Changing a helical minibinder against an S23 ribosomal protein

The target was an S23 ribosomal protein from Bacteroidota, possibly just one domain of it: MNNVNQGFKDLMAYQKAFQQACQIFDITLKFPKEERYSLTDQIRRSSRSVCANLAEAYRKRNYYKHYLLKLSDCLGENSETLVWLNFSLHCHYFTEEDYIQLIKLNEEVGRLLSFMVNNPDKFGVSPIN

The starting binder had 92 residues: KKLSEEELEERDAEADRGGGKKIRKSSEAIVKRALKSPKFRKAARKIARAESVYLRVRERLIDNDDDDDAEALREFVSARNNYLSALRELAS

Here is the predicted structure of the unmutated complex.
Amino acid sequence: MNNVNQGFKDLMAYQKAFQQACQIFDITLKFPKEERYSLTDQIRRSSRSVCANLAEAYRKRNYYKHYLLKLSDCLGENSETLVWLNFSLHCHYFTEEDYIQLIKLNEEVGRLLSFMVNNPDKFGVSPIN
Amino acid sequence: KKLSEEELEERDAEADRGGGKKIRKSSEAIVKRALKSPKFRKAARKIARAESVYLRVRERLIDNDDDDDAEALREFVSARNNYLSALRELAS
């Protein structure tokens, strides 16, 4: 509960990004083995990087420039994850129903990240005057 | 051992670059895959251009010693948003 070094786990953005990474891991278990070191590797890496960069953004929140840089990395990785989800649908690796559920989660993560970018004061960040 | 303010800033800048690992060009794999299909080639080229700009502007911000430079921050946000928009266009 009160692990100061892991306070980022209380962030809704982190919880949803972690959920996204886990669901992507699960659904990619059925992807063709030919994608193991390409699409599957890429989508797993990008979704996990959202989590890692978010934890780093939280750690650096005392310095607005660094907070913004790491959150921008999160947004980039989340958008890369979206692109890989679209290629996965295009290649018929999962159903349209799976795609719709993962896209909704991806959009929620994006909105939560954007909220953190646009409201640094709510996360203990001192914005530039 | 006490680090100077300059040394702390350099450690933070290095961490932003990936903590001793080169930052992988994140759209490179996307572009490579998309170029294999005529359907996605135009969007792939747009992503490549937008990412190139974004990475240059991002590096300029990291190297900027003035952490309160609002214009540099606005330039960075604009380049980031263009890159994100290009990625979303491929998705649509």

The site was mostly helical. At one end, target L39, V83, W84 and F87 formed a hydrophobic patch bordered by E35 and E80, and this faced binder I30, R33, F40 and L90. Further along, target L68, L69, S72 and L75 met the binder's second and third helices, while target K60, K65 and D73 supplied salt bridges.

All structures and binding effects described here were computed, and none is an experimental finding. Each mutant was built on the baseline, the best design up to that point, and compared with it. Changes always refer to binder residues.

Mutant 1. R24Q/A29L/A34S altered the first helix, where R24 formed a salt bridge with target E80, A29 lay against target Q42 and W84, and A34 grazed target F87. The mutant was a poorer predicted binder. L29 and S34 kept their predecessors' partners, but neutral Q24 had no lasting contact, and the bridge from binder D16 to target K60 also vanished. Losing those charge pairs may explain the result.

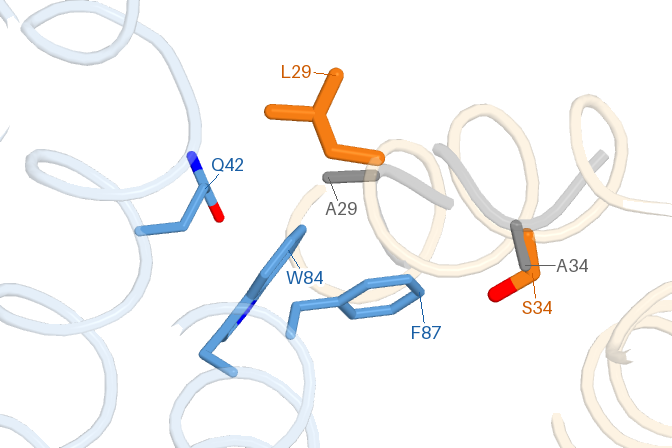
A29L and A34S near target Q42, W84 and F87, with old side chains in gray, new ones in orange and target residues in blue. Each close-up shows one of several predicted models, with close polar atoms joined by dashes; some don't hold up in repeat predictions, and the text doesn't count them.

Mutant 2. In L61F/R80K/L90F, the original L61 touched target K65 and L69, R80 hydrogen-bonded to target S72 and leaned on L75, and L90 met target V83 and F87. This set was computed to be very unfavorable. No reliable pose emerged, so the new contacts were unknown. The rings may have been too bulky, or lysine a poor substitute for arginine's broad hydrogen-bonding tip.

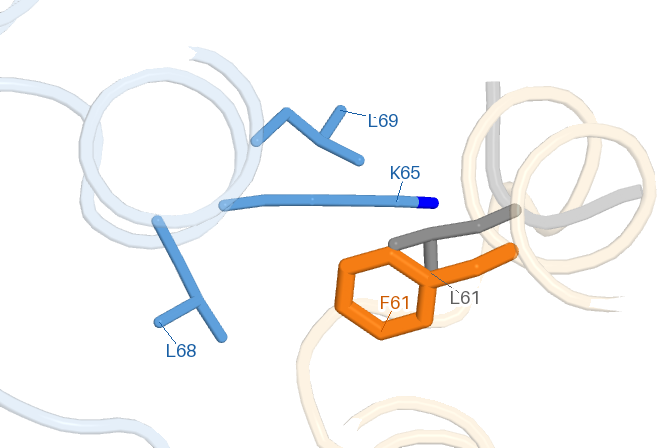
L61F beside target K65, L68 and L69.

Mutant 3. E28K/F40W/D65P replaced F40, which rested on target F87, and two acids without steady target contacts. Binding was predicted to be much weaker. The model could not place the binder with confidence. Proline might have distorted the loop between the second and third helices, but no single change could be blamed.

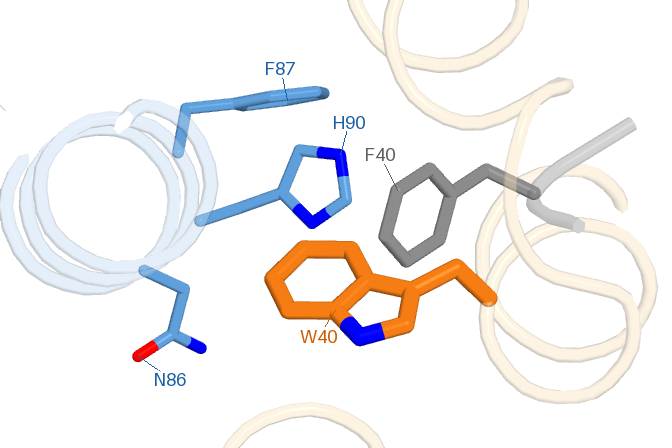
F40W near target N86, F87 and H90.

Mutant 4. A34D/F40K/L84W changed two neighbors of target F87, along with L84, which sat against target L75. The combination was predicted to be very harmful, and the pose was again uncertain. Charges beside an aromatic ring can be costly because they must shed water, and tryptophan may have needed more room than position 84 offered.

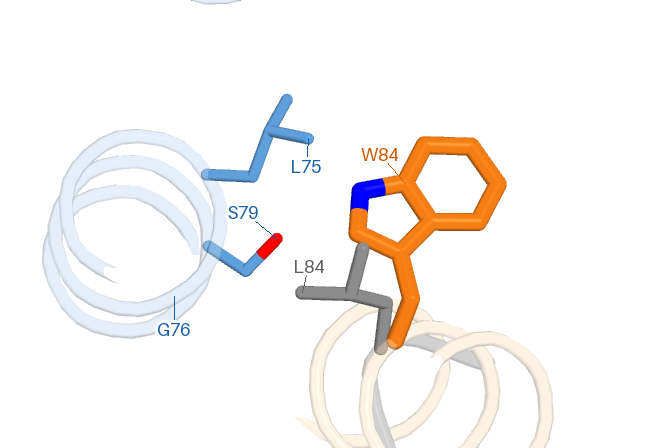
L84W overlaid on the baseline pose, with target L75, G76 and S79.

Mutant 5. R24K/R80E exchanged the arginine paired with target E80 and the arginine that reached target S72 and L75. The result was a far poorer predicted binder, with no dependable pose. Lysine preserved the charge at 24, so the shorter, oppositely charged side chain at 80 seemed the likelier cause.

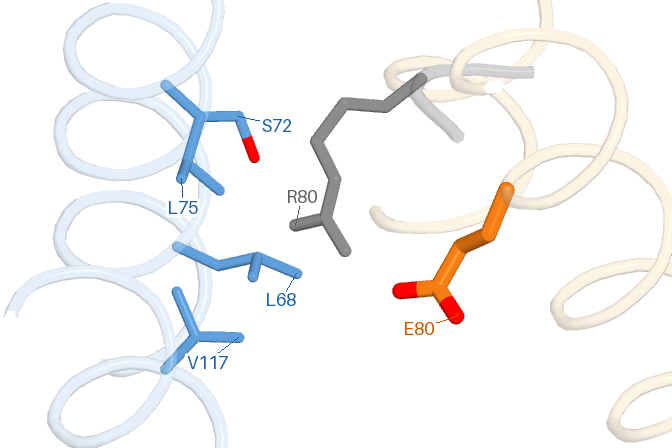
R80E overlaid on the baseline pose, with target L68, S72, L75 and V117.

Mutant 6. A15S/N64D involved A15, which had no regular target partner, and loop residue N64, which made a backbone hydrogen bond with target K65. This mutant was predicted to bind much more weakly. That bond survived, and binder Y54 gained one to target D73. Binder D16 lost target K60 and binder L87 lost target V83, but these shifts did not readily explain so large an effect.

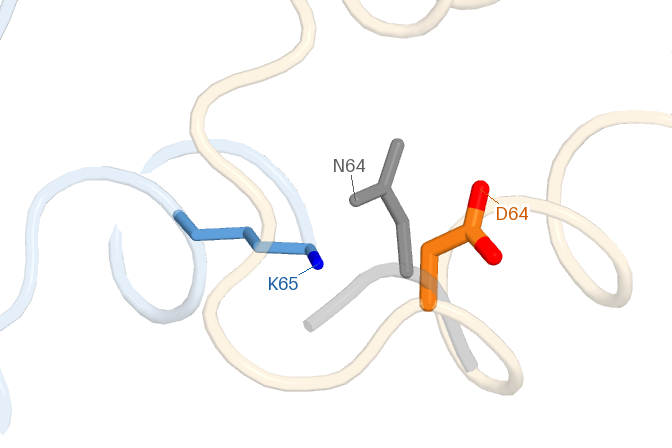
N64D next to target K65.

Mutant 7. E9N/R33Y replaced E9, which had no steady contact, and R33, which formed a salt bridge with target E35 while lying across L39, W84 and F87. The pair was computed to be favorable and became the baseline. Y33 hydrogen-bonded to target E35, kept the hydrophobic partners and reached C91. Binder N9 met target Y63, and binder Y54 bonded to target D73. Tyrosine plausibly suited a greasy patch with an acidic rim, offering a ring to one and a hydroxyl to the other, although its effect was not separated from that of N9.

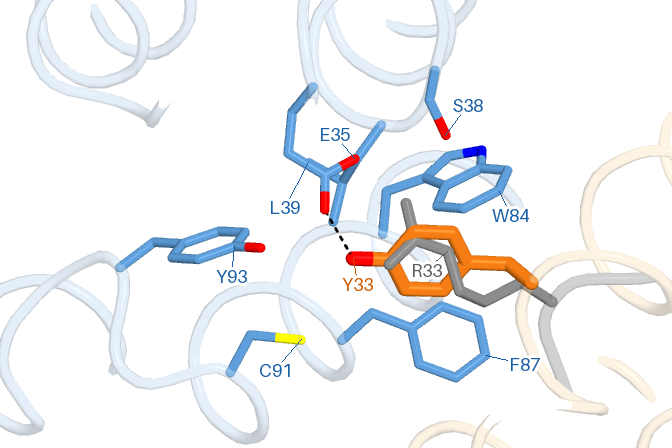
R33Y among target E35, L39, W84, F87 and C91.

Mutant 8. D12N/R80Y altered D12, now touching target H66, and R80, still bonded to target S72. The changes were predicted to be strongly harmful. N12 shifted to target K60. Y80 lay against target S72 and L75 without the hydrogen bond, and binder Y54 moved from target D73 to S72. Packing alone may not have replaced arginine's polar contact, though the charge removed at 12 could also have mattered.

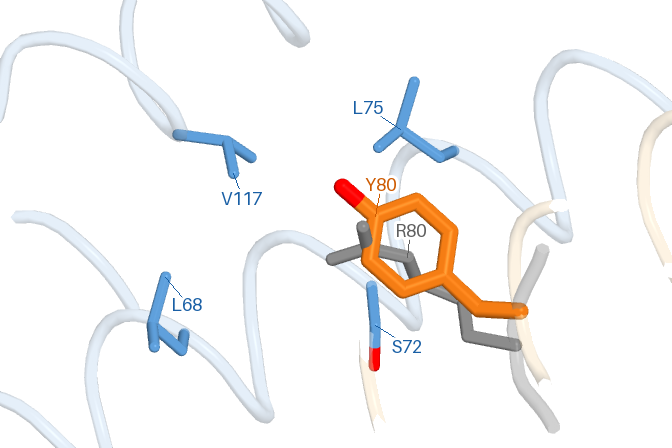
R80Y with target L68, S72, L75 and V117.

Mutant 9. D12E/A15E/F76H changed D12 beside target H66, the unengaged A15, and F76, which covered target L68, L69 and S72. Together they were predicted to be harmless, with no clear gain, so the baseline stayed. The longer E12 formed a salt bridge with target K60, which E15 only brushed. H76 kept target L68 and hydrogen-bonded to S72, but gave up L69. New polar contacts perhaps offset the lost hydrophobic cover.

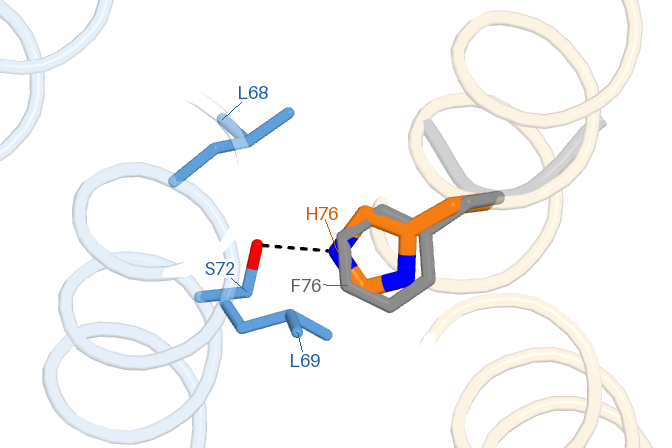
F76H facing target L68, L69 and S72.

Mutant 10. Y33P/I62F/L84F removed the tyrosine spanning the target's E35 to F87 patch, the isoleucine on target L69 and the leucine on target L75. Predicted binding was far weaker, and no trustworthy pose was found. Proline lacks tyrosine's reach and disrupts helices, making it a natural suspect, but both phenylalanines also added bulk.

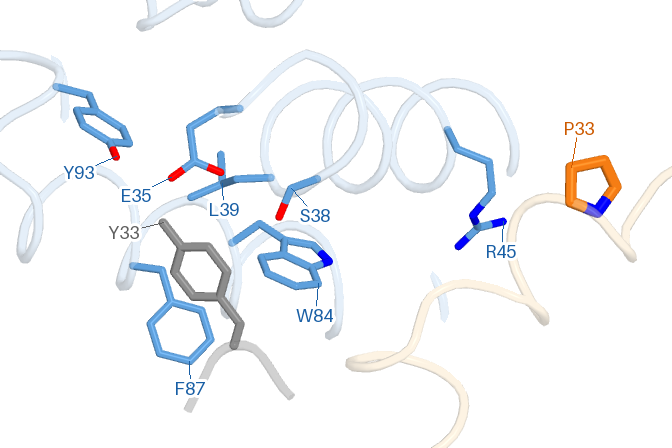
Y33P overlaid on the baseline pose, near target E35, L39, W84 and F87.

Mutant 11. Before A29K/F40E/L84F, A29 touched target Q42 and W84, F40 touched target F87 and H90, and L84 touched target L75. The mutant was computed to be highly unfavorable. K29 retained only target Q42, and E40 scarcely reached target F87, while F84 met target L75 and G76. As in mutant 4, a charge at 40 came with a ring at 84. Weaker hydrophobic packing around target W84 and F87 was a likely contributor.

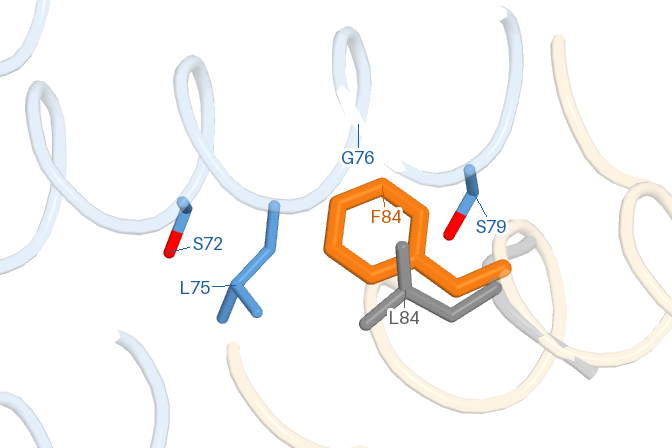
L84F near target S72, L75, G76 and S79.

Mutant 12. A34M/I62F enlarged A34, at the edge of target F87, and I62, on target L69. This was a much poorer predicted binder. Both side chains gained contacts, M34 with target F87 and F62 with target H66. However, binder A29, Y33 and F40 lost target W84, C91 and H90, respectively. The added bulk may have pushed neighboring residues out of position.

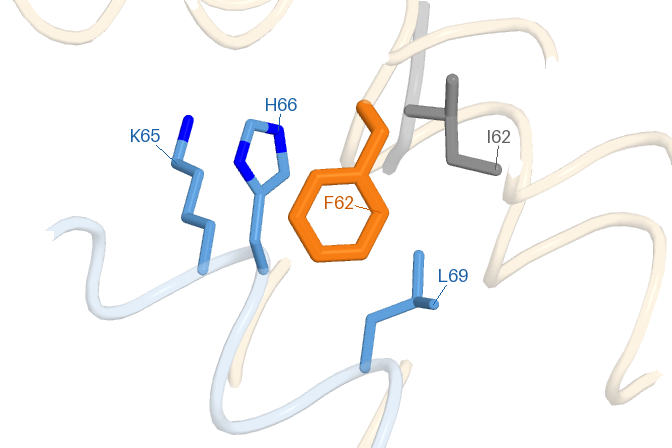
I62F beside target K65, H66 and L69.

Mutant 13. S27V/I30L/F40W changed S27, which lacked a steady partner, I30 on target V83 and W84, and F40 on target F87 and H90. The mutant was predicted to bind more tightly and became the baseline, retaining E9N/R33Y. L30 added target E80 to its contacts, V27 just brushed that residue, and W40 kept both partners. Binder R24 also left the like-charged target R45. Better filling of the hydrophobic patch and less repulsion may both have helped. F40W had also appeared in mutant 3, so that earlier result probably reflected its companions or its background.

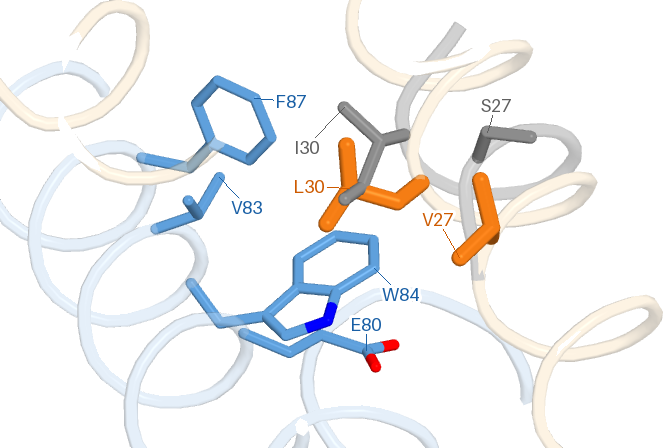
I30L and S27V near target E80, V83, W84 and F87.

Mutant 14. L30M/A91H replaced L30, on target E80, V83 and W84, and A91, which sat against target L82 and V83 and made a backbone hydrogen bond with N86. The pair was predicted to be very harmful. M30 kept the same partners, whereas H91 lost its packing and only skimmed target N86, whose bond passed to binder L90. This suggested that histidine fitted poorly where alanine had nestled.

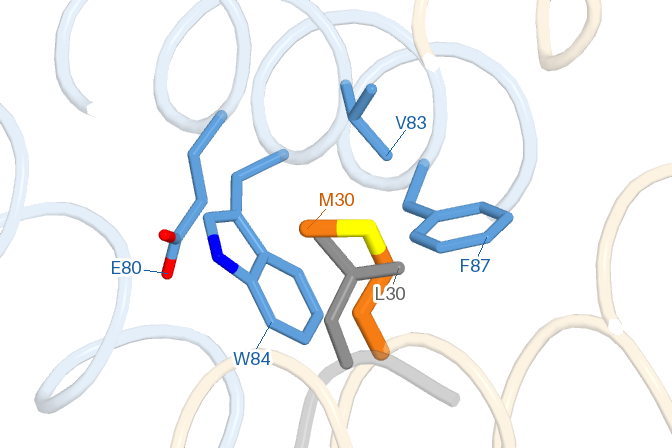
L30M with target E80, V83, W84 and F87.

Mutant 15. L30G/L61R/R80W altered L30 in the hydrophobic patch, L61 against target K65, and R80 on target S72 and L75. The set was computed to be strongly unfavorable and gave no convincing pose. Each change carried a risk: glycine removed a packing side chain, arginine brought positive charge near target K65, and tryptophan put a bulky ring in place of the arginine bonded to target S72.

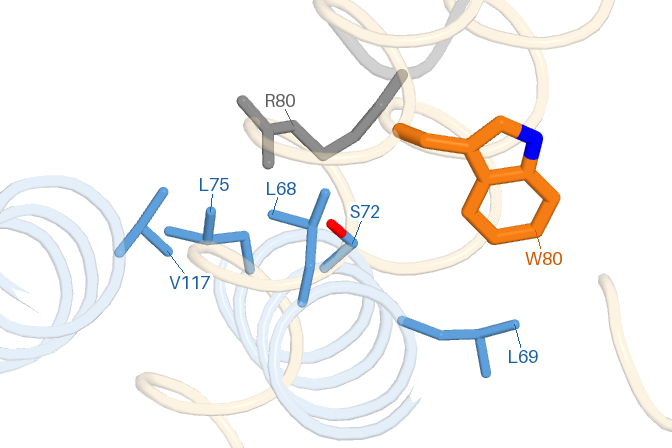
R80W overlaid on the baseline pose, with target L68, L69, S72 and L75.

Mutant 16. S37I/I62V changed loop residue S37, which had no lasting contact, and I62 on target L69. Predicted binding was essentially unchanged, and the baseline was kept. I37 grazed target H90, binder K39 hydrogen-bonded to it, and V62 still met target L69. Position 62 seemed to accept a smaller branched side chain, whereas both mutants with phenylalanine there had fared badly.

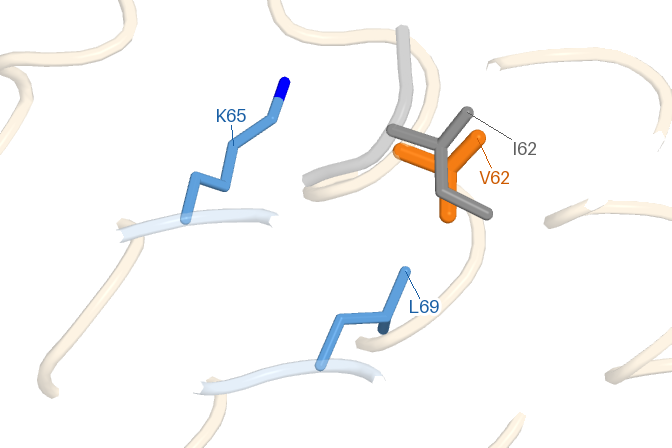
I62V next to target K65 and L69.

The best design overall was mutant 13, carrying E9N/S27V/I30L/R33Y/F40W. It was a better predicted binder than the start, with a confidently modelled interface: KKLSEEELNERDAEADRGGGKKIRKSVEALVKYALKSPKWRKAARKIARAESVYLRVRERLIDNDDDDDAEALREFVSARNNYLSALRELAS

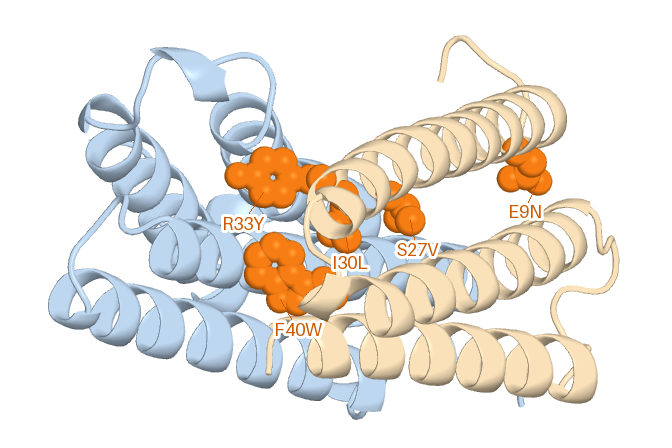
The whole final complex, with the target in pale blue, the binder in pale orange and side chains that differ from the start as orange spheres.

For this target, the predictions favored covering L39, V83, W84 and F87 with hydrophobic binder residues: leucine at 30, an aromatic at 40, and tyrosine at 33, whose hydroxyl could reach target E35. Along target L68 to L75, they favored keeping binder R80 bonded to target S72, leucines at 61 and 84, and a branched aliphatic residue at 62, while position 76 tolerated histidine as well as phenylalanine. Binder D16, R58 and D67 paired with target K60, D73 and K65, though none was itself varied. Since changes always came in groups, the warnings applied to combinations. The predictions went against mutants with a charge at 40, proline or glycine in the first helix, a substitute for R80, or a larger side chain at 34, 61, 62, 84 or 91.